# Side-chain swaps in a minibinder against an Asp23/Gls24 family protein

The target was an Asp23/Gls24 family envelope stress response protein from a Tissierellia bacterium.

Target sequence: MSIIKNYKHGIHVISEEVIEEIAYKAASECYGVVDLSPKSAGSVRSLLKMDPSNRGVKIEIVDNCVNVTLFLILRYGVKVSVVARNVMDNVKYKIEDLLDIPVESVNVSIEGVSTGE

Starting 75-residue binder: SNFYMSEDNIMMSILNLYEIAEEEGSEEAKEQVEFMIDDFKSENINLSKDVIKFYYNKVKEAGDEEAAEIFKQLL

Structure prediction before any mutation:
């Protein structure tokens, strides 16, 4: 799926993969984020019919707006409300700054925690 | 703002961490859930009872009695 942008001297097509890559990097660089994980289906996840994410990033494009869902592995002991807010802010900023496309939402889900390394 | 974690994402995060705690014997995952619940309470991030009840019924349907008890205590 793609977003089409009209520029002064032409048309650019922005692929979902580019948006995913920017979101992945922006999230992974935030303090307290160890990784993003495309977690497999669990028993409850199967009952809710949730789709797997690509590298822990899910992009939905609706009416030329981007909706991002991120599945994070956090460092044990972090304050989740702070980390999630920082991730949302950075991901939204990077996508809008680099691609000049509107981000409607960034949602965060915690997939795990890591101790130490 | 609270748009970064929907009520559904909060509930799924609790489930994911409890799954890890159960499957791997991870005390850290269990402790993170407790810390997260306290954190959200202190930030006045509230879960609607309808959302909690929905997930409670889903974990009961899946036979996860430990997760069901935790969600029951949130009601």
């Amino acid at each position: 799926m793609s977003i089409i942008k009209n520029y002064k001297h032409g048309i650019h097509v922005i692929s979902e993969e580019v948006i995913e890559e920017i979101a992945y990097k922006a999230a992974s660089e935030c303090y307290g984020v160890v990784d993003l994980s495309p977690k497999s289906a669990g028993s409850v996840r199967s009952l809710l019919k949730m789709d797997p994410s690509n590298r822990g990033v899910k992009i939905e494009i609706v009416d030329n707006c981007v909706n991002v869902t991120l599945f994070l592995i956090l460092r044990y002991g972090v304050k989740v409300s702070v980390v999630a807010r920082n991730v949302m802010d950075n991901v939204k900023y990077k996508i809008e700054d680099l691609l000049d496309i509107p981000v409607e939402s960034v949602n965060v889900s915690i997939e795990g925690v890591s101790t130490g390394e | 703002s609270n748009f970064y974690m929907s009520e559904d994402n909060i509930m799924m995060s609790i489930l994911n961490l409890y799954e890890i705690a159960e499957e791997e014997g991870s005390e850290e995952a269990k402790e993170q859930v407790e810390f997260m619940i306290d954190d959200f309470k202190s930030e006045n991030i509230n879960l609607s009872k309808d959302v909690i009840k929905f997930y409670y019924n889903k974990v009961k349907e899946a036979g996860d009695e430990e997760a069901a008890e935790i969600f029951k205590q949130l009601l």

The site ran along the target's Val108–Val113 strand, flanked by the Tyr76–Lys79 loop, the helix beginning at Val80, and the segment around Arg45 and Leu48. All structures and binding effects here were computed, so experiments might show something different. Each mutant was built on and compared with the parent sequence, meaning the best design at that point.

## Asn9→Val and Lys58→Val

Compared with the parent sequence, Asn9→Val with Lys58→Val produced much looser predicted binding. Binder Asn9, in helix 1, had rested on target Val108 and Ser109, and Lys58, in helix 3, on target Leu48. The mutant could not be placed reliably, leaving the cause unclear, and was dropped.

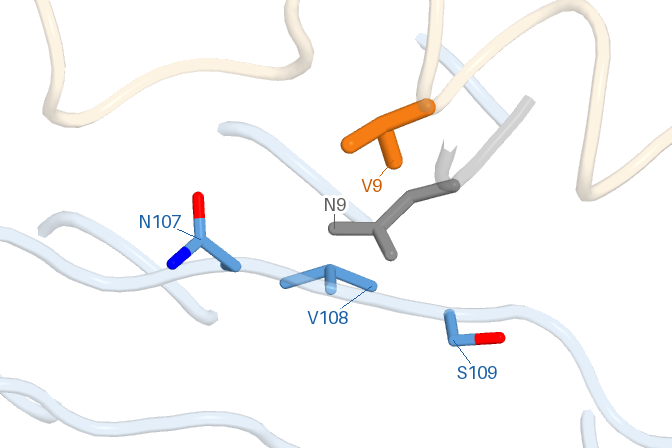
Asn9→Val beside target Asn107, Val108 and Ser109, with the old side chain gray, the new one orange and target residues blue. These views use one predicted model apiece and draw its polar contacts as dashes; a bond that most other predictions lack is treated as absent in the text.

## Asn9→His and Ser13→Trp

For the Asn9→His, Ser13→Trp mutant, computed affinity declined sharply. Binder Ser13, in helix 1, had hydrogen-bonded to the backbone of target Ile110. Tryptophan may have been too bulky so near the strand, but no dependable pose emerged to separate the swaps. Neither was kept.

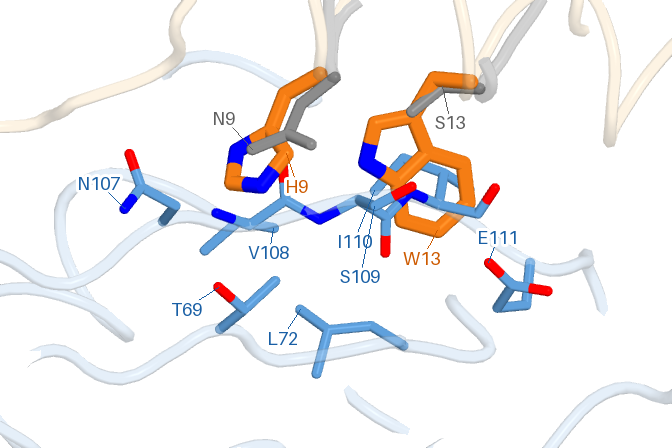
Ser13→Trp and Asn9→His laid onto the earlier pose, along target Asn107 to Glu111.

## Met12→Glu

Met12→Glu gave a likely better binder than the parent sequence in the prediction, and was kept. Methionine in helix 1 had touched target Met50, whereas glutamate found no stable partner. Binder Phe3 gained target Met88, Lys92 and Val106, while binder Tyr4 lost Ala84, Met88 and a backbone hydrogen bond to Val108. The local contacts did not explain the gain.

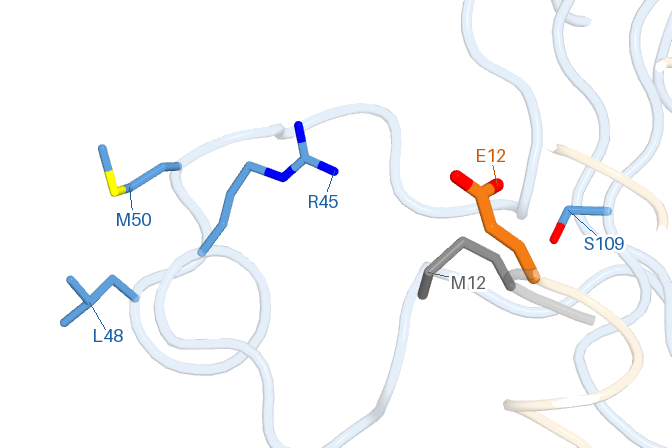
Met12→Glu near target Arg45, Leu48 and Met50.

## Tyr4→Met and Met36→Val

The Tyr4→Met and Met36→Val swaps reduced predicted affinity and were discarded. The binder's loop tyrosine had leaned on target Arg85; methionine only grazed Met88. In helix 2, the shorter Val36 scarcely reached target Val80, and binder Gln32 lost its bond to the Val78 backbone. Thinner packing at either position could have been responsible.

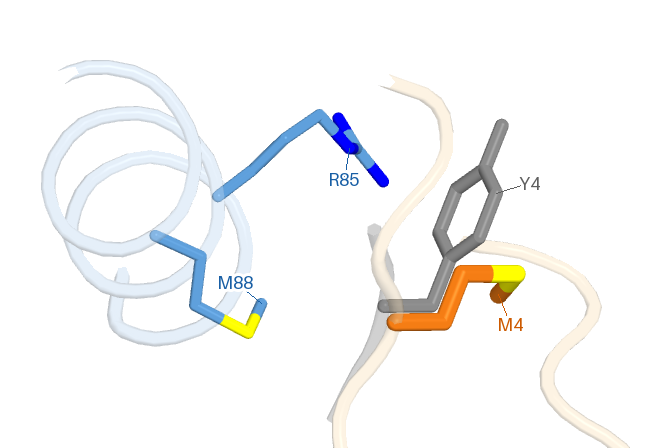
Tyr4→Met beside target Arg85 and Met88.

## Met5→Trp and Asn9→Phe

Met5→Trp with Asn9→Phe improved modelled binding, and both were carried forward. In the binder's opening loop, Met5 had touched target Ala84 and Val108; tryptophan added Val80, Met88, Ile110 and a hydrogen bond to the Val108 backbone. Binder position 9 went from touching only target Val108 to also covering Leu48, Met50, Thr69, Asn107 and Ser109. The rings probably buried more of this largely nonpolar surface, though their separate shares were unknown.

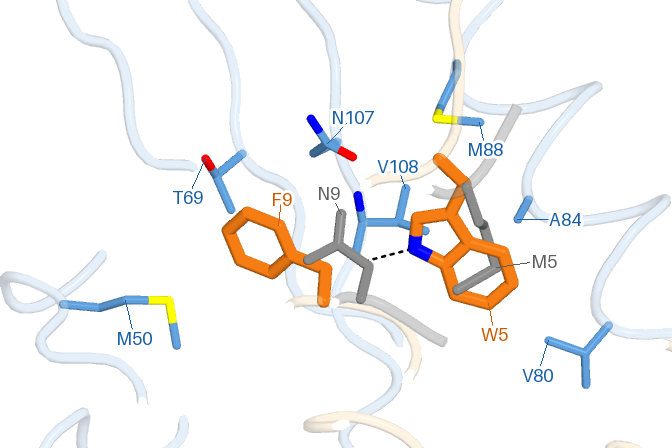
Met5→Trp and Asn9→Phe among target Met50, Thr69, Val80, Met88 and Val108.

## Glu22→Arg

When Glu22→Arg was introduced, the predicted verdict was essentially no change, and the parent sequence stayed. A salt bridge from helix 1 to target Arg45 gave way to two neighboring positive charges. Tolerance of that reversal suggested the bridge contributed little.

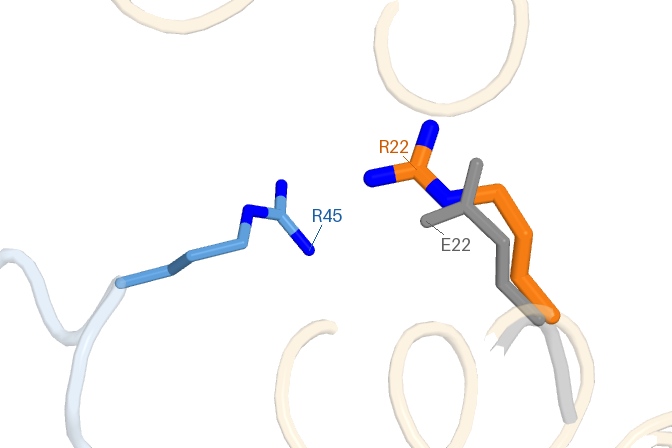
Glu22→Arg next to target Arg45.

## Phe9→Tyr and Gln32→Tyr

Against the parent sequence, Phe9→Tyr with Gln32→Tyr produced looser computed binding and was rejected. Binder Tyr9 held only target Thr69 and Asn107, perhaps because its hydroxyl suited the greasy patch poorly. In helix 2, Tyr32 gained packing on target Tyr76 but lacked glutamine's bond to the Gly77 backbone. Either swap could have hurt.

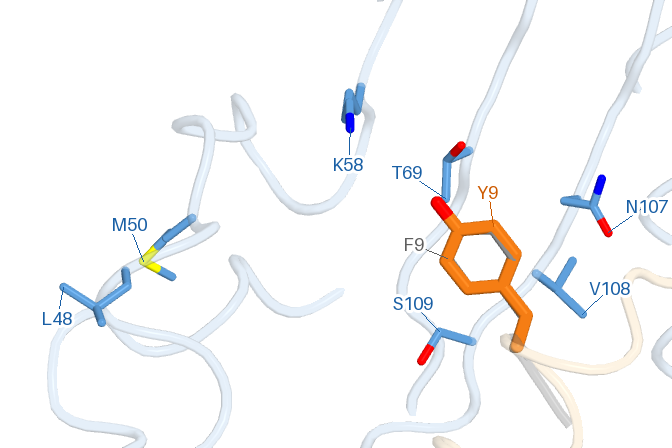
Phe9→Tyr among target Leu48, Met50, Thr69 and Asn107.

## Gln32→Met

For the Gln32→Met mutant, predicted affinity held steady, and glutamine remained. Methionine gave up hydrogen bonds to the target Gly77 and Val78 backbone, but kept Val113 and added Tyr76. Packing by a flexible chain of similar length may have offset the lost bonds.

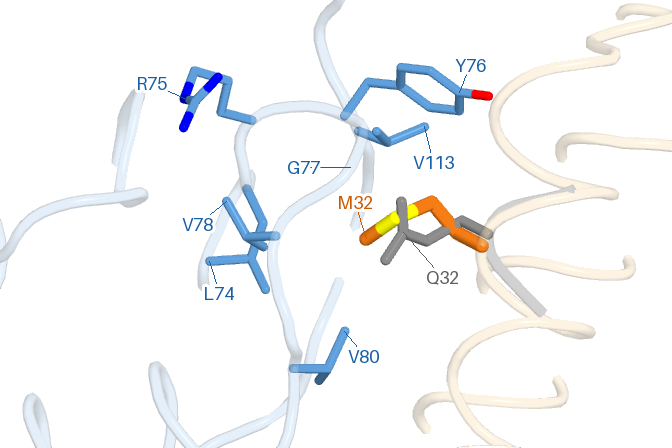
Gln32→Met beside target Tyr76, Gly77, Val78 and Val113.

## Phe3→Asp and Ser6→Phe

Phe3→Asp with Ser6→Phe was predicted to give a much poorer binder and was dropped. Binder Phe3 had covered target Lys92 and Val103 to Val106, and the backbone of binder Ser6 had bonded to target Asn107. In a shifted pose, Asp3 paired with target Arg85 and Phe6 met Ser81. Binder Trp5 lost target Val80, Ala84 and its Val108 bond, a plausible source of the damage.

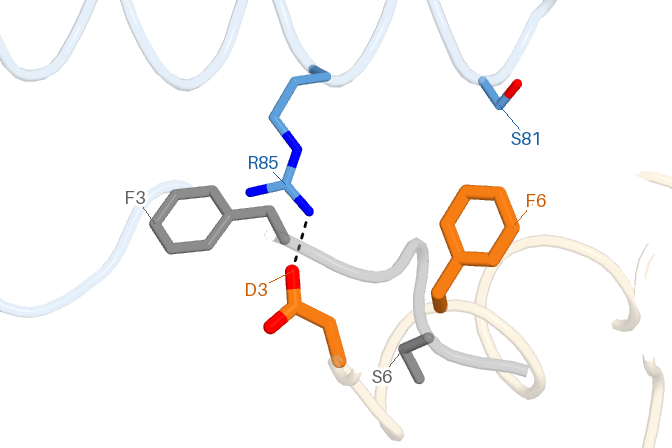
Phe3→Asp and Ser6→Phe near target Ser81 and Arg85, with the old binder laid onto the new pose.

## Phe3→Ser and Glu27→Asp

The Phe3→Ser and Glu27→Asp swaps were neutral for modelled affinity and were not adopted. Serine traded the ring's packing for contact with target Met88 and hydrogen bonds to Asp89, possibly an even exchange. Binder position 27, in helix 2, had no lasting target contact either way.

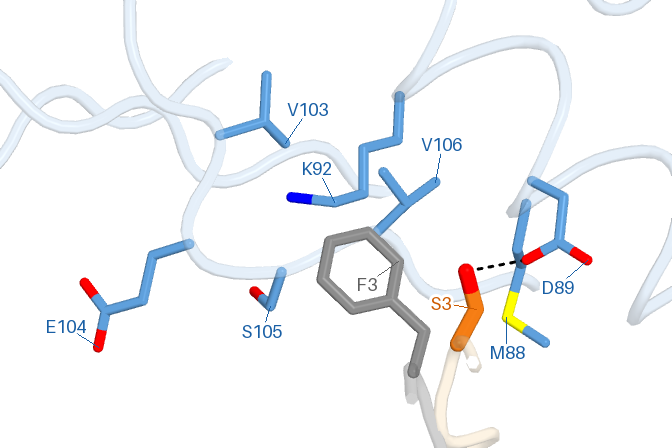
Phe3→Ser near target Met88, Asp89, Lys92 and Val106.

## Gln32→Ile

Gln32→Ile greatly weakened predicted binding and was discarded. Isoleucine kept target Val113 but lost the backbone bonds, and binder Phe35 came off target Tyr76. Methionine had lost the same bonds harmlessly, so shape was the likelier problem: a shorter, branched chain may have fitted this loop poorly.

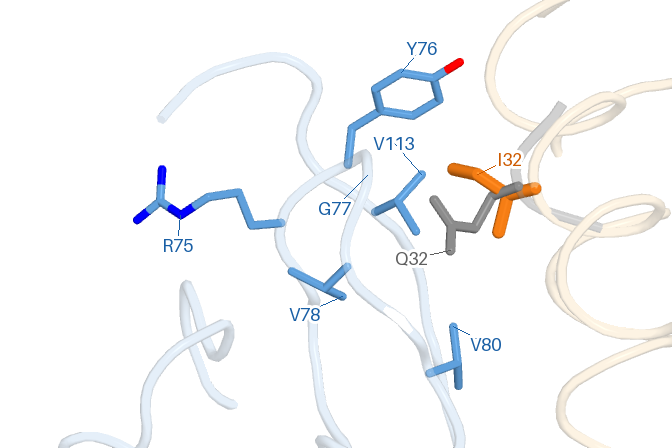
Gln32→Ile beside target Gly77, Val78 and Val113.

## Glu12→Ala

With Glu12→Ala, the computed verdict was impairment, so glutamate stayed. In this parent sequence, binder Glu12 lay against target Ser46, Leu47 and Leu48, hydrogen-bonding to the serine and both leucine backbones. Alanine retained only Leu48 packing, and three binder salt bridges to target Arg45 also disappeared. The carboxylate, a good acceptor for backbone NH groups, probably steadied this loop.

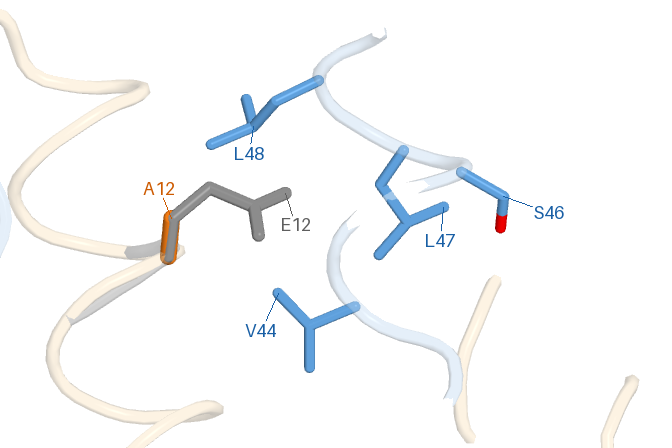
Glu12→Ala against target Ser46, Leu47 and Leu48.

## Glu12→Gly and Asp39→Asn

Relative to the parent sequence, Glu12→Gly with Asp39→Asn produced far looser predicted binding and was rejected. No trustworthy pose emerged. Binder Asp39, in helix 2, had bonded to target Ser81 and the Val80 and Ser81 backbone, at a helix start where negative charge is generally favorable. Neutralizing it while removing the Glu12 side chain may have weakened two anchors at once.

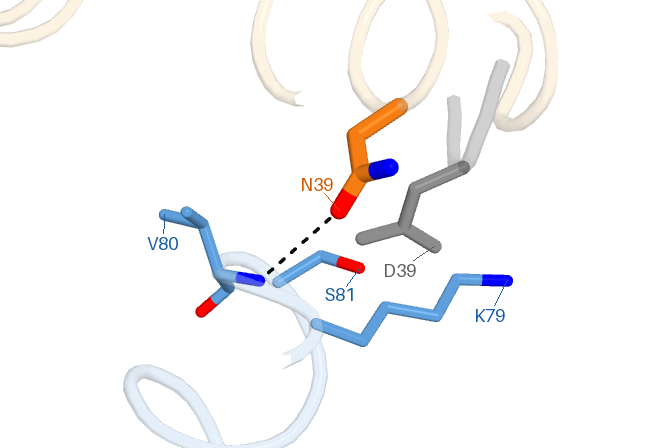
Asp39→Asn by target Lys79, Val80 and Ser81.

## Phe3→Tyr

For the Phe3→Tyr mutant, expected affinity stayed level, and phenylalanine was retained. Tyrosine kept packing on target Lys92 and Ser105, and its hydrogen bonds to Lys92 and the Val103 backbone apparently made up for a smaller footprint.

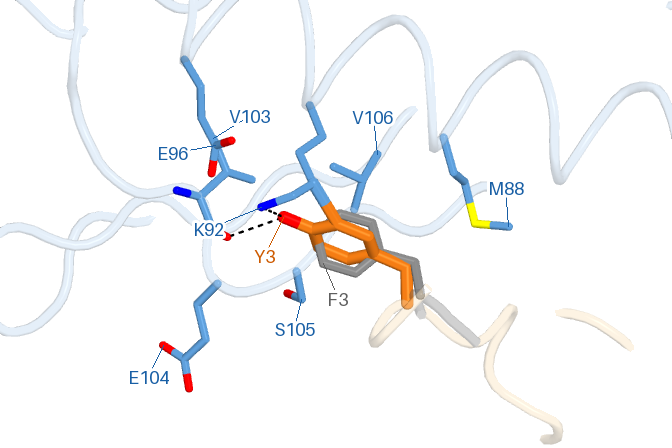
Phe3→Tyr near target Lys92, Val103 and Ser105.

## Asp8→Val and Glu19→Asp

Asp8→Val with Glu19→Asp, both in helix 1, was modelled as on par with the parent sequence and left behind. Binder position 8 touched target Leu48 either way. Position 19 exchanged a hydrogen bond to target Ser43 for a salt bridge to Arg45, while binder Glu22 and Glu23 lost theirs, so the arginine seemingly just changed partners.

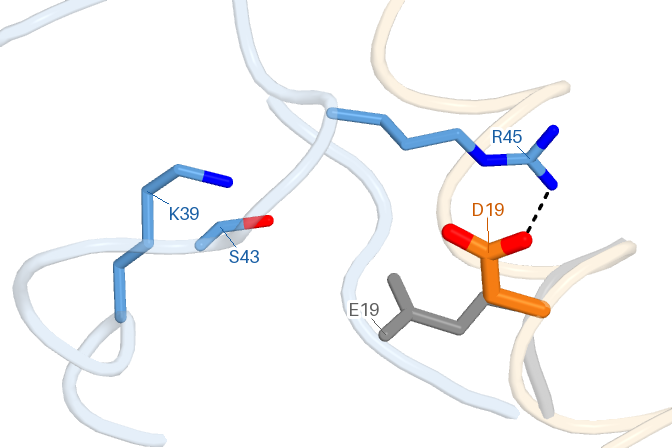
Glu19→Asp near target Lys39, Ser43 and Arg45.

## Ala21→Gly

The Ala21→Gly swap enhanced predicted affinity and entered the parent sequence. Neither residue at this helix 1 position held a target contact, although binder Glu19 gained a bond to the target Arg45 backbone. Glycine usually destabilizes helices; it may have allowed a small adjustment here, but the contacts offered no firm explanation.

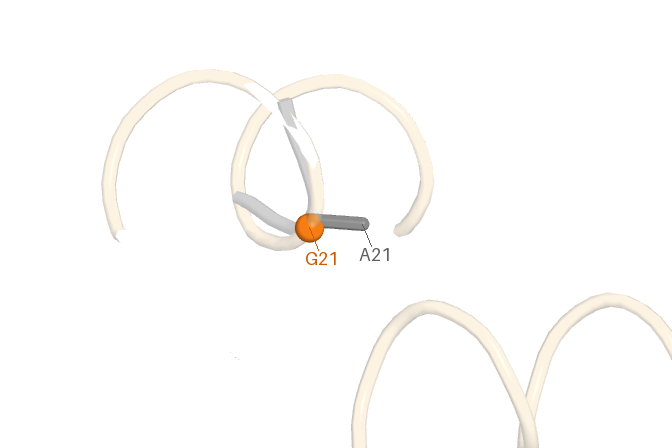
Ala21→Gly, with no target residue close enough to draw.

## Phe35→Met and Val51→Thr

Phe35→Met with Val51→Thr improved computed binding, and both were kept. Binder Met35, in helix 2, lay on target Tyr76 and Gly77 as phenylalanine had, while position 51, in helix 3, stayed off the interface. Binder Leu17 gained target Val113, hinting at subtle repacking that could not be assigned to either swap.

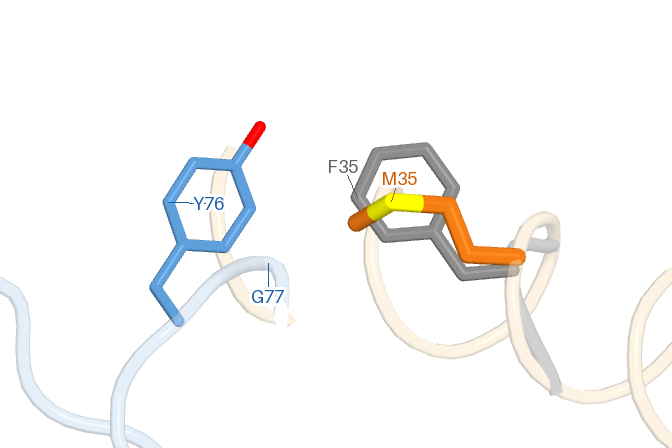
Phe35→Met against target Tyr76 and Gly77.

## Glu28→Asp and Ala29→Ser

When Glu28→Asp and Ala29→Ser were introduced into helix 2, predicted binding suffered, and neither was kept. The shorter aspartate held target Tyr76 but lost Thr115, while binder position 29 only brushed target Val113 in either form. Lost reach or weaker helix formation might have accounted for it.

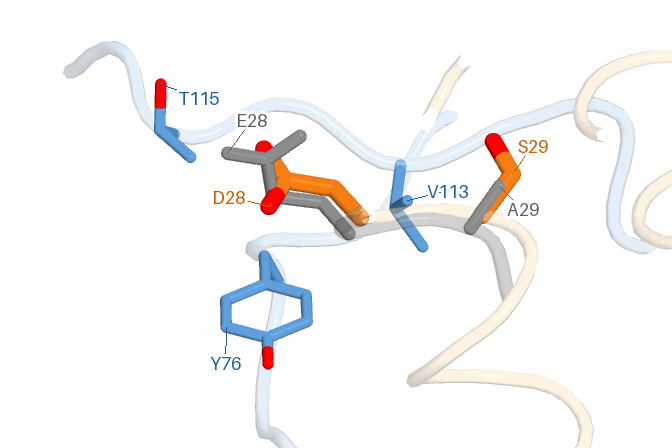
Glu28→Asp and Ala29→Ser near target Tyr76, Val113 and Thr115.

## Glu28→Tyr and Gln32→Leu

Compared with the parent sequence, Glu28→Tyr with Gln32→Leu produced much looser modelled binding and was dropped. Binder Tyr28 kept target Tyr76 but exchanged Thr115 for Val113. Leu32 touched target Val80 and Val113 without glutamine's backbone bonds, and binder Met35 lost Tyr76. This resembled the isoleucine result, though Tyr28 may have shared the blame.

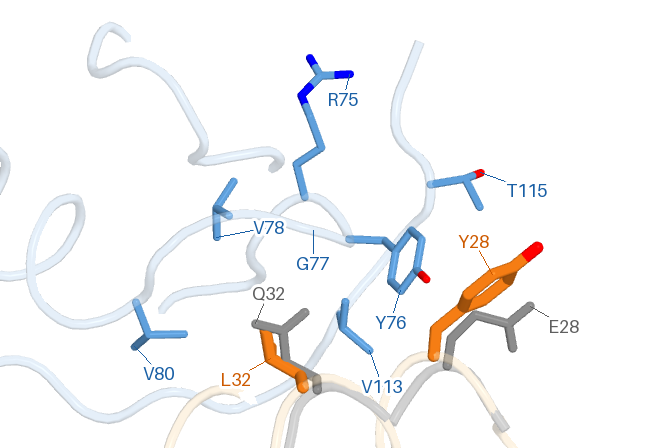
Gln32→Leu and Glu28→Tyr among target Tyr76, Val80, Val113 and Thr115.

## The resulting design

The best design carried Met5→Trp, Asn9→Phe, Met12→Glu, Ala21→Gly, Phe35→Met and Val51→Thr. It was predicted to bind far better than the start, with a confidently modelled interface.

Final sequence: SNFYWSEDFIMESILNLYEIGEEEGSEEAKEQVEMMIDDFKSENINLSKDTIKFYYNKVKEAGDEEAAEIFKQLL

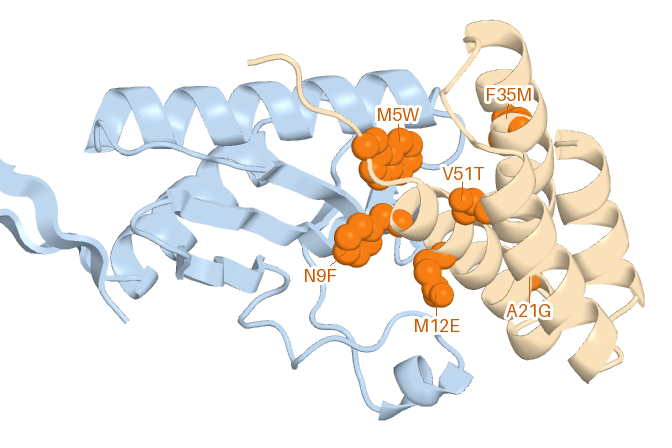
The whole final complex, with the target pale blue, the binder pale orange and the swapped side chains as orange spheres.

## What this target wanted from a binder

The predictions favored large aromatics at binder positions 5 and 9, tryptophan and phenylalanine together, over the nonpolar surface around target Val108. Polar binder residues gripped the target backbone nearby: Glu12 at Leu47 and Leu48, Ser13 and Asn16 at Ile110, and Asp39 at Val80 and Ser81. Of these, only Glu12 was tested alone. Facing the target's Tyr76 loop, position 32 did best with unbranched glutamine or methionine, accompanied in the best design by Glu28 and Met35. Away from the interface, Gly21 was favored for unclear reasons.

Binder position 3 accepted serine or tyrosine, and individual salt bridges to target Arg45 appeared dispensable. The predictions argued against isoleucine at 32 and trimming Glu12. From paired swaps only, they also cautioned against bulk at 6 or 13, valine, histidine or tyrosine at 9, leucine or tyrosine at 32, shorter side chains at 28 or 36, and neutralizing Asp39.